Mutating an antibody Fv against a DUF596 domain-containing protein

The starting design is an antibody Fv whose heavy chain (HC) and light chain (LC) loops sit on a largely helical face of its target, a DUF596 domain-containing protein from Streptomycetaceae.

Target: MKDWADDEYCLYVNGGEASDLWAVLADWTQGEDEEEWKKHIPRFARLIACWQPLGFIRVFRSDEWPAYGAGQEVTGEELTELLTDPRSWAYAEEPTQWICVASGDRPISELEEGMCDEGQ

Starting design: VH: QVQLVQSGAEVKKPGSSVKVSCKASGGTFNFYAISWVRQAPGQGLEYLGWINPSSGVAKYNEKFKGRVTITADKSTSTAYMELSSLRSEDTAVYYCARGSDLFASDIDNLAYWGQGTMVTVSS VL: DVVMTQSPLSLPVTLGQPASISCRSSQSVPKFKGGDLLYWFQQRPGQSPRRLIYKASNRDSGVPDRFSGSGSGTDFTLKISRVEAEDVGVYYCMQDHEFLFTFGQGTKLEIK

Computed backbone of the complex, before any changes:
Amino acid sequence: MKDWADDEYCLYVNGGEASDLWAVLADWTQGEDEEEWKKHIPRFARLIACWQPLGFIRVFRSDEWPAYGAGQEVTGEELTELLTDPRSWAYAEEPTQWICVASGDRPISELEEGMCDEGQ
Amino acid sequence: QVQLVQSGAEVKKPGSSVKVSCKASGGTFNFYAISWVRQAPGQGLEYLGWINPSSGVAKYNEKFKGRVTITADKSTSTAYMELSSLRSEDTAVYYCARGSDLFASDIDNLAYWGQGTMVTVSS
Amino acid sequence: DVVMTQSPLSLPVTLGQPASISCRSSQSVPKFKGGDLLYWFQQRPGQSPRRLIYKASNRDSGVPDRFSGSGSGTDFTLKISRVEAEDVGVYYCMQDHEFLFTFGQGTKLEIK
């Protein structure tokens, strides 16, 4: 059995649900307080930035719901800009854009300790 | 109060399909995954799959791959489970269930259950 | 595939006496924030299942404190300290492993 860090598990399961970015934060904090959510953006931005090029997670953006079905995959510099923009992580009752995580093509069983420690 | 109300009992012939509804109230529909579980007469509980209504993504027990479809309609706060190519072995009570926490996909699931829908498959 | 094995499958018990139900997983149950993702359900005759315990040891709201869950990894136990008449029914353990929920076979608790 793989020993998960809690934040890795939270991100992994939200990827399986194709969750919006804000839902990852809500799931992590177990609450509805957007100011509390914001404190954890750097944690998950770092994990996504590591996991995406390794193939463990994918990110989609769309002007139409749902982002996973209708959207375009975001990678590279566009992903970096998206993750560093606080508006990407905000909840809106009537959103004009959807940004979600989704399971990557690489099996999560291949994730090993230290893979994110070699970031540049 | 969280409440899950399911559609009524159905009698079906082998080879046909059934679509069971689950209307949820109490809380914001999009924030909670809806799961489907069945129970054949005198048997245990068997998981079919779930849907995240916010994303529209559904996942299924591989045993039922290709025969089960789970959907959600945000405007009516209703989830649906459709099982096709029915066999006598599919005779069971079908339950919907929801978690107690926000975003219940994986942490706190199956806290609230519908009343069950009996589906009988016989010729 | 994860297999959840319950023991015993049938549990006759005298009113007021303790009861213990074992659940064993073929693979370690995932953890989140210090809790194993292992759940216990009660199904009274003619009723829908009701969740009793989440994350191995946490009682749901409204569940009497005579119910307790314990264990970790692959071995889990549900205990009822003093069985009451309303406790008659079937008890199921369940685990969540990578979006697949797996139930045990159930344990039928009866008053003798």
């Amino acid at each position: 059995m793989k020993d998960w860090a809690d934040d890795e598990y939270c991100l992994y399961v939200n990827g399986g649900e194709a969750s919006d970015l804000w839902a990852v934060l809500a799931d992590w904090t177990q609450g509805e307080d957007e100011e509390e959510w914001k404190k954890h953006i750097p944690r998950f931005a770092r994990l996504i930035a590591c996991w995406q090029p390794l193939g463990f997670i994918r990110v989609f953006r769309s002007d139409e719901w749902p982002a996973y079905g209708a959207g375009q995959e975001v990678t590279g510099e566009e992903l970096t800009e998206l993750l560093t923009d606080p508006r990407s992580w905000a909840y809106a009752e009537e959103p004009t854009q959807w940004i979600c995580v989704a399971s990557g093509d690489r099996p999560i069983s291949e994730l090993e300790e230290g893979m994110c420690d070699e970031g540049q | 109060q969280v409440q899950l109300v399911q559609s009524g009992a159905e009698v079906k012939k082998p080879g046909s399909s059934v679509k069971v509804s689950c209307k949820a109230s109490g809380g914001t529909f999009n924030f909670y995954a809806i799961s489907w579980v069945r129970q054949a007469p005198g048997q245990g509980l068997e998981y079919l799959g779930w849907i995240n209504p916010s994303s529209g993504v559904a996942k299924y027990n591989e045993k039922f791959k290709g025969r089960v479809t789970i959907t959600a309609d945000k405007s009516t706060s209703t989830a649906y489970m459709e099982l096709s190519s029915l066999r006598s072995e599919d005779t069971a009570v079908y339950y919907c269930a929801r978690g107690s926490d926000l975003f219940a996909s994986d942490i706190d699931n199956l806290a609230y259950w519908g009343q069950g829908t009996m589906v009988t498959v016989s010729s | 595939d994860v297999v959840m094995t319950q023991s015993p499958l049938s549990l006759p018990v005298t009113l007021g006496q303790p009861a213990s139900i074992s659940c064993r997983s073929s693979q370690s149950v995932p953890k989140f924030k210090g809790g194993d993702l292992l759940y216990w359900f009660q199904q009274r005759p003619g009723q829908s299942p009701r969740r009793l315990i989440y994350k191995a040891s946490n009682r749901d709201s409204g569940v009497p404190d005579r119910f307790s869950g314990s264990g970790s990894g692959t071995d889990f136990t549900l205990k009822i300290s003093r069985v009451e008449a309303e406790d008659v029914g079937v008890y199921y353990c369940m685990q969540d492993h990578e979006f697949l929920f797996t139930f045990g076979q159930g344990t039928k608790l009866e008053i003798k």

Numbering runs sequentially along each chain. Binder residues are marked HC or LC, and unmarked residues belong to the target. The HC loops surround Glu17 and reach Trp22 and Asp27, while the LC loops cover Asp6, Tyr9, Val13 and Trp28. Nothing here is measured in a lab: the structures are predicted, and each effect is judged from the computed interface. Each mutant is compared with the working design, the best so far.

Q: LC Phe32 lies against Asp6 and Tyr9, and LC Glu98 against Tyr12. What does LC Phe32Gln + LC Glu98Val do?

A: Predicted binding is greatly reduced, and the mutant cannot be placed reliably. Losing the aromatic ring may matter, but either mutation could be responsible.

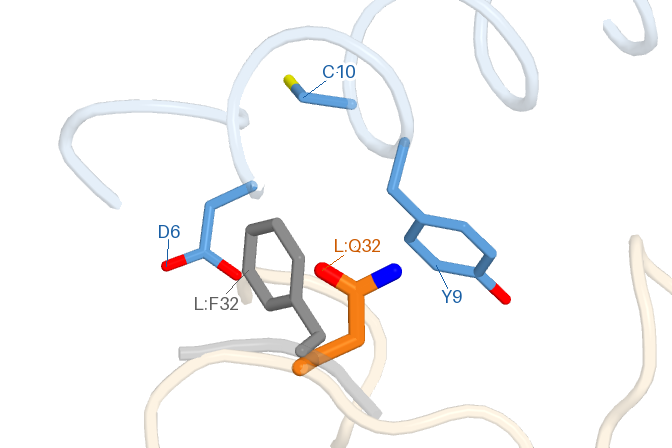
LC Phe32Gln is overlaid on the earlier pose near Asp6, Tyr9 and Cys10, with the old side chain gray, the new one orange and target residues blue. Dashes in these pictures mark polar contacts in a single prediction; the text follows the consensus of the predictions, so the two can differ.

Q: HC Asp106 sits close to Glu17. What does HC Asp106Leu do?

A: Predicted binding is greatly improved, and this becomes the working design. The leucine contacts Tyr9, Cys10 and Asp27, and its backbone hydrogen-bonds to Asp27. It probably relieves repulsion between two acids while adding nonpolar contact.

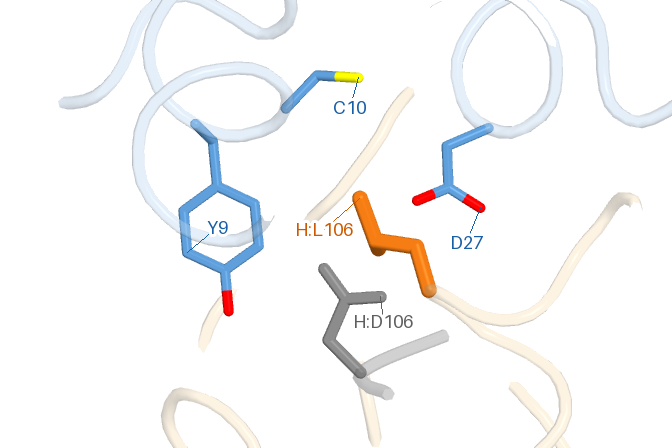
HC Asp106Leu is shown with Tyr9, Cys10 and Asp27, the old binder overlaid on the new pose.

Q: HC Leu106 touches Tyr9, Cys10 and Asp27, while LC Lys33 rests on and hydrogen-bonds to Asp6 and Trp28. What about HC Leu106Ser + LC Lys33Asp?

A: The pair is predicted to destabilize the complex severely. No dependable pose emerges, perhaps because two contact patches are disturbed at once.

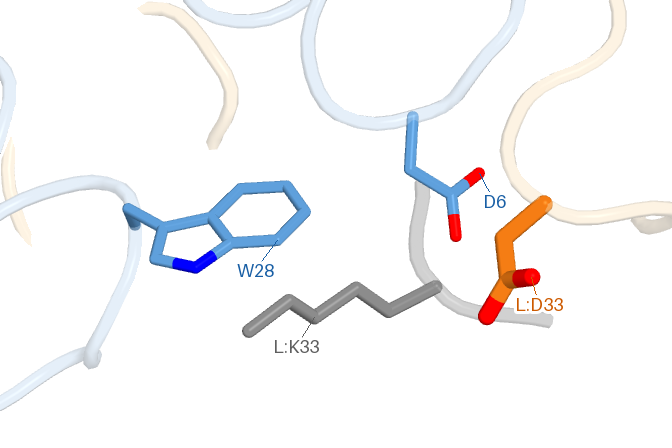
LC Lys33Asp is shown beside Asp6 and Trp28.

Q: HC Asn52 hydrogen-bonds to the Glu17 backbone, and HC Ile107 touches Gln30. How does HC Asn52Arg + HC Ile107Tyr fare?

A: Predicted binding is sharply reduced. Yet the arginine forms a salt bridge with Glu17 and the tyrosine hydrogen-bonds to Gln30, so the contacts do not explain the loss.

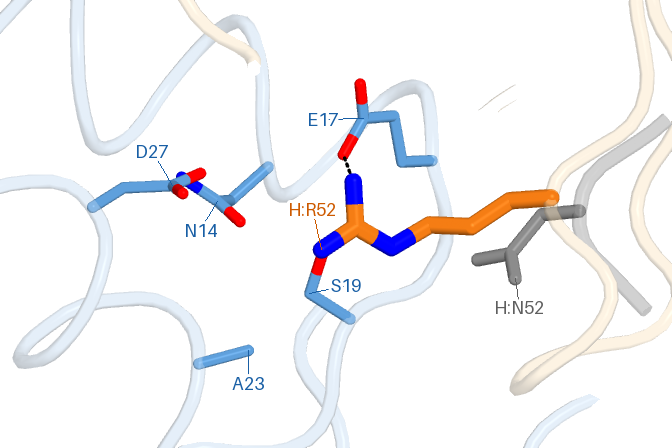
HC Asn52Arg appears with Asn14, Glu17, Ser19, Ala23 and Asp27.

Q: In the working design, LC Phe32 nestles against Asp6, Cys10 and Trp28. What does LC Phe32Ile do?

A: It greatly reduces predicted binding. The isoleucine touches Tyr9 instead, the binder shifts, and HC Leu106 leaves Tyr9 and Cys10. A branched side chain seems a poor substitute for the broad, flat ring.

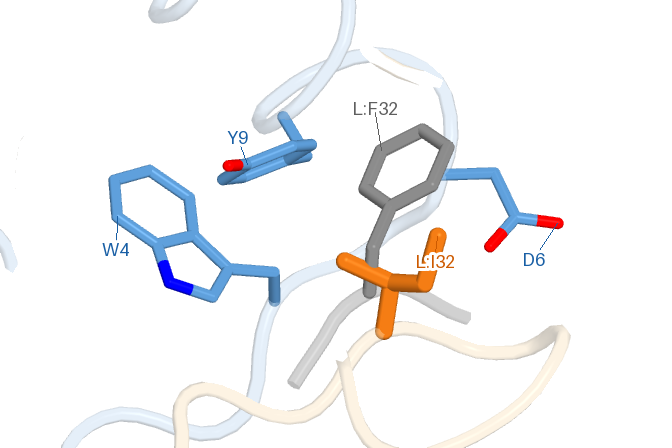
LC Phe32Ile is shown with Trp4, Asp6 and Tyr9, the old binder overlaid on the new pose.

Q: LC Lys33 spans Asp6 and Trp28. What happens with LC Lys33Asp alone?

A: Predicted binding is greatly reduced, with no reliable pose, so this mutation could account for the earlier paired loss. Aspartate is probably too short to reach Trp28 and holds its negative charge near Asp6.

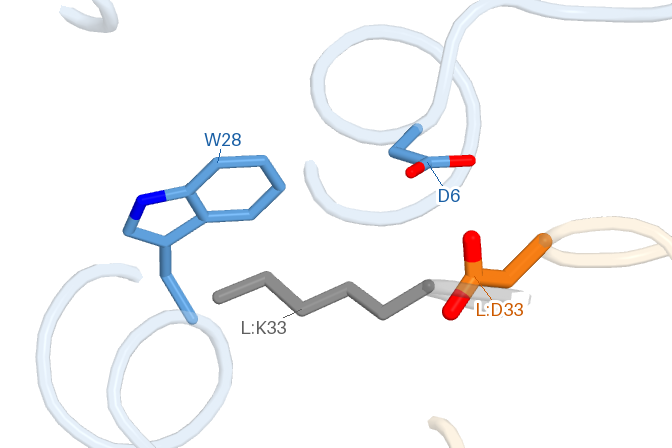
LC Lys33Asp appears with Asp6 and Trp28.

Q: HC Phe103 contacts Trp22, Ala26, Gly31, Glu32, Trp37 and Tyr91, and LC Phe32 contacts Asp6, Cys10 and Trp28. What about HC Phe103Tyr + LC Phe32Leu?

A: The complex is predicted to be strongly destabilized. The binder shifts, putting the tyrosine on Asp27 and the leucine on Trp4 and Tyr9. The resemblance to LC Phe32Ile points to the lost LC ring, though the tyrosine may contribute.

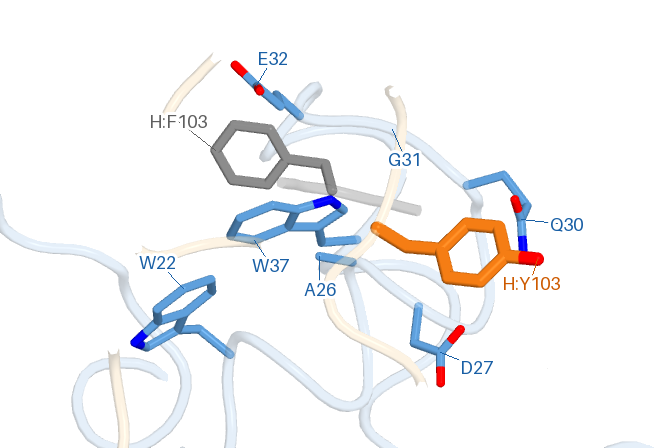
HC Phe103Tyr is shown among Trp22, Ala26, Asp27, Gly31, Glu32 and Trp37.

Q: HC Phe31 leans on Trp22, and HC Ala104 only grazes Asp27 and Gln30. What does HC Phe31Asn + HC Ala104Arg do?

A: Predicted binding is improved, and both mutations enter the working design. The asparagine just brushes Trp22 and Tyr91, while the arginine makes a salt bridge with Glu17 and a hydrogen bond to Ser19. Positive charge plausibly suits this acidic surface, but neither mutation is tested alone.

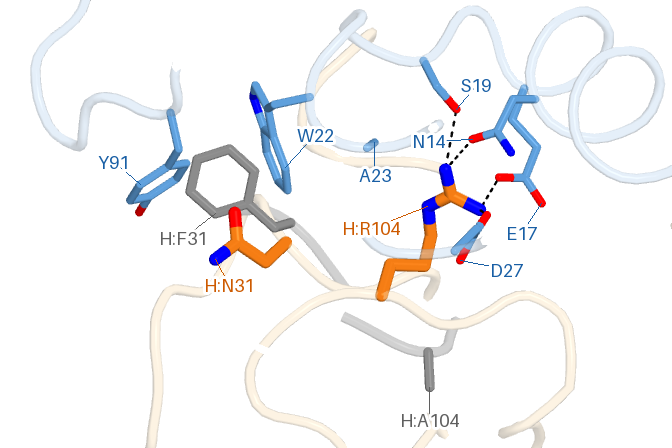
HC Phe31Asn + HC Ala104Arg is shown with Glu17, Ser19, Trp22 and Tyr91, the old binder overlaid on the new pose.

Q: HC Asn52 bonds to the Glu17 backbone, and HC Pro53 hardly reaches Trp65. How does HC Asn52Tyr + HC Pro53Ala fare?

A: Predicted binding is essentially unchanged, so the working design stays. The tyrosine lies against Glu17 and Ser19, possibly offsetting the lost hydrogen bond, and the alanine remains peripheral.

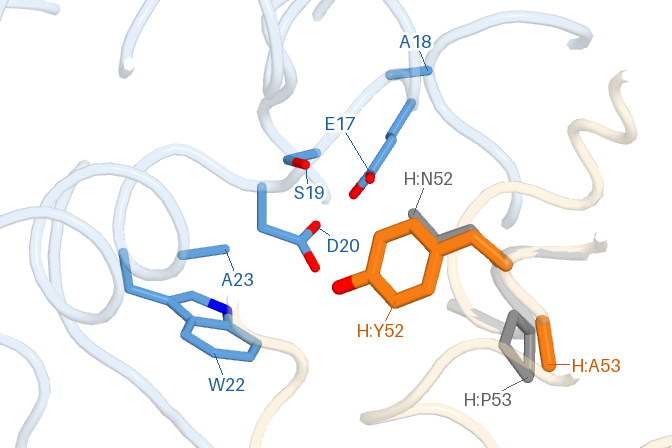
HC Asn52Tyr + HC Pro53Ala appears with Glu17, Ala18, Ser19, Asp20 and Trp22.

Q: HC Ser55 bonds to the Glu17 backbone and touches Ala18, while HC Leu102 has no consistent partner. What about HC Ser55Met + HC Leu102Tyr?

A: The pair leaves predicted binding about the same and is set aside. The methionine reaches Asp20, Trp98 and Cys100, and the tyrosine Gly31 and Glu32. These contacts may merely compensate for those of the serine.

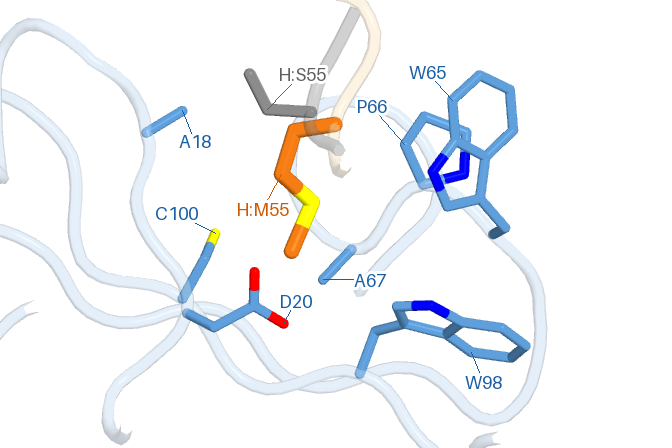
HC Ser55Met is shown with Ala18, Asp20, Trp65, Trp98 and Cys100.

Q: HC Asn31 brushes Trp22 and Tyr91, and LC Leu37 rests on Tyr9. What does HC Asn31Phe + LC Leu37Val do?

A: It is predicted to destabilize the complex. The phenylalanine settles on Trp22 and Tyr91, but the shorter valine loses Tyr9. That gap may be the cost, although restoring the phenylalanine could also hurt.

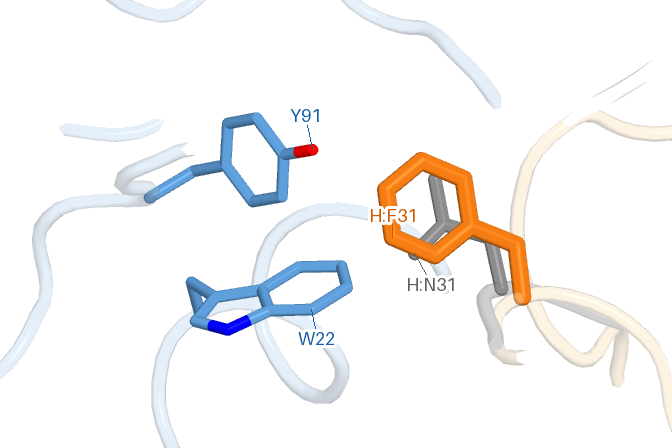
HC Asn31Phe appears beside Trp22 and Tyr91.

Q: LC Asp96 grazes Tyr9, and LC Phe99 contacts Val13 and Glu17. What happens with LC Asp96Ser + LC Phe99Leu?

A: The pair is predicted to stabilize the complex and is carried forward. The serine hydrogen-bonds to Tyr9, and the leucine fits against Tyr12, Val13 and Gly16. Some HC contacts also rearrange. A closer fit along the helix and one less negative charge may both help.

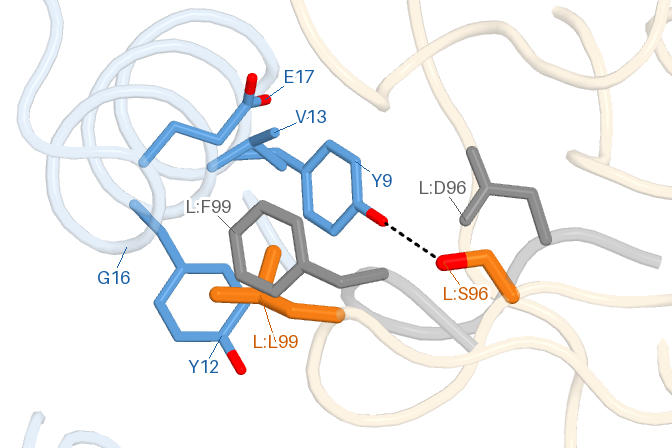
LC Asp96Ser + LC Phe99Leu is shown with Tyr9, Tyr12, Val13, Gly16 and Glu17.

Q: HC Leu106 now rests on Glu17 and bonds to it through its backbone, while LC Lys31 skims Asp6 and Tyr9. What about HC Leu106His + LC Lys31Val?

A: Predicted binding is reduced. The histidine adds contact with Val13 and a hydrogen bond to Glu17, and the valine hardly meets Asp6. Burying a polar ring or removing a positive charge may outweigh the additions.

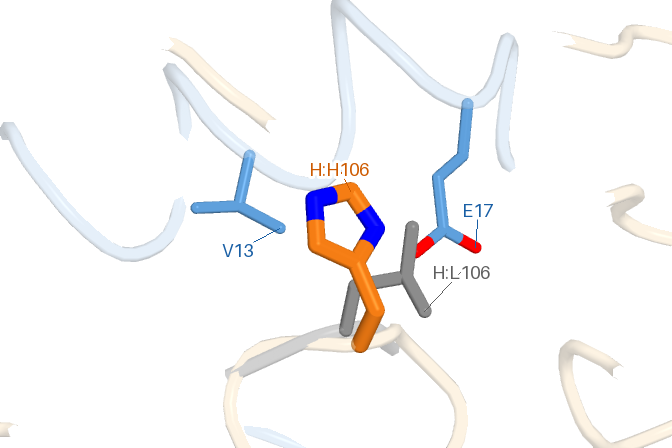
HC Leu106His appears beside Val13 and Glu17.

Q: HC Leu102 skims Ala26, Gln30 and Gly31, and LC Lys33 still spans Asp6 and Trp28. How does HC Leu102Gly + LC Lys33Glu fare?

A: Predicted binding is roughly unchanged, and neither mutation is kept. The glycine makes little contact. The glutamate loses Trp28 but keeps the backbone bond to Asp6 and hydrogen-bonds to Gln30. Its extra reach may explain why it is tolerated where aspartate is not, although other binder residues also differ.

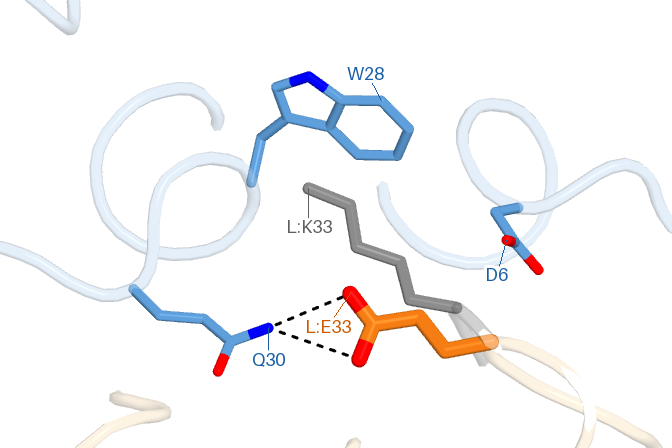
LC Lys33Glu is shown with Asp6, Trp28 and Gln30.

Q: HC Leu102 lies loosely near Ala26, Gln30 and Gly31, while HC Ile107 now contacts Tyr9, Cys10, Val13 and Asp27. What does HC Leu102Phe + HC Ile107Arg do?

A: This mutant has reduced predicted binding. The phenylalanine gains Glu32 and Tyr91, but the arginine only grazes Tyr9, Val13 and Asp27. A charged side chain probably suits this mostly nonpolar patch poorly.

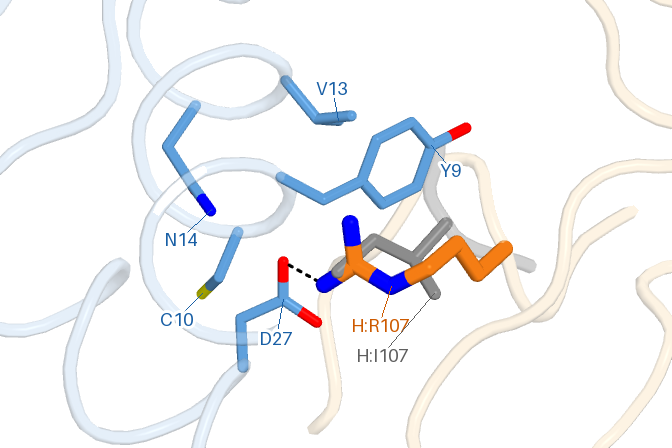
HC Ile107Arg appears with Tyr9, Cys10, Val13, Asn14 and Asp27.

Q: HC Phe103 touches Asp27 and Gln30, and HC Arg104 now lies on Trp22 with its backbone bonded to Asp27. What about HC Phe103Met + HC Arg104Lys?

A: Predicted binding holds about level, and the working design stands. Both replacements keep those contacts, and the lysine adds Ala26 and a salt bridge with Glu32. Preserving one hydrophobic and one positive side chain seems sufficient.

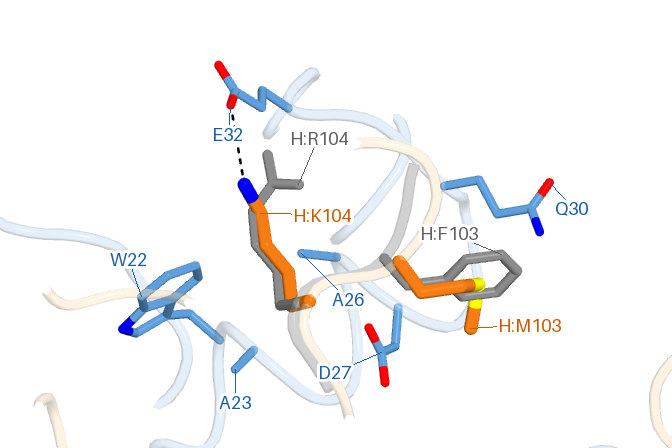
HC Phe103Met + HC Arg104Lys is shown with Trp22, Ala26, Asp27, Gln30 and Glu32.

The best design overall carries HC Phe31Asn + HC Ala104Arg + HC Asp106Leu + LC Asp96Ser + LC Phe99Leu. Its predicted binding is greatly improved over the start, and its interface is modelled with confidence.

Final design: VH: QVQLVQSGAEVKKPGSSVKVSCKASGGTFNNYAISWVRQAPGQGLEYLGWINPSSGVAKYNEKFKGRVTITADKSTSTAYMELSSLRSEDTAVYYCARGSDLFRSLIDNLAYWGQGTMVTVSS VL: DVVMTQSPLSLPVTLGQPASISCRSSQSVPKFKGGDLLYWFQQRPGQSPRRLIYKASNRDSGVPDRFSGSGSGTDFTLKISRVEAEDVGVYYCMQSHELLFTFGQGTKLEIK

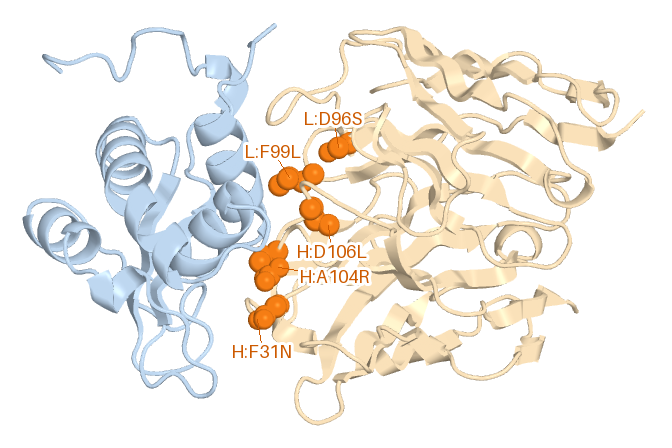
The whole final complex shows the target in pale blue and the binder in pale orange, with side chains that differ from the start as orange spheres.

Against this target, the predictions favor hydrophobic side chains along the helix from Tyr9 to Glu17. The clearest preferences are leucine over aspartate at HC 106, beside Glu17, and phenylalanine at LC 32, against Asp6, Tyr9, Cys10 and Trp28. LC 33 appears to need a long polar side chain such as lysine.

Paired mutations give less certain support to isoleucine at HC 107, leucines at LC 37 and LC 99, serine at LC 96, and asparagine at HC 31 alongside a positive residue at HC 104. HC 102 appears tolerant. The predictions argue against aspartate at HC 106 or LC 33, against giving up the ring at LC 32, and against assuming that an extra hydrogen bond or salt bridge makes a better design.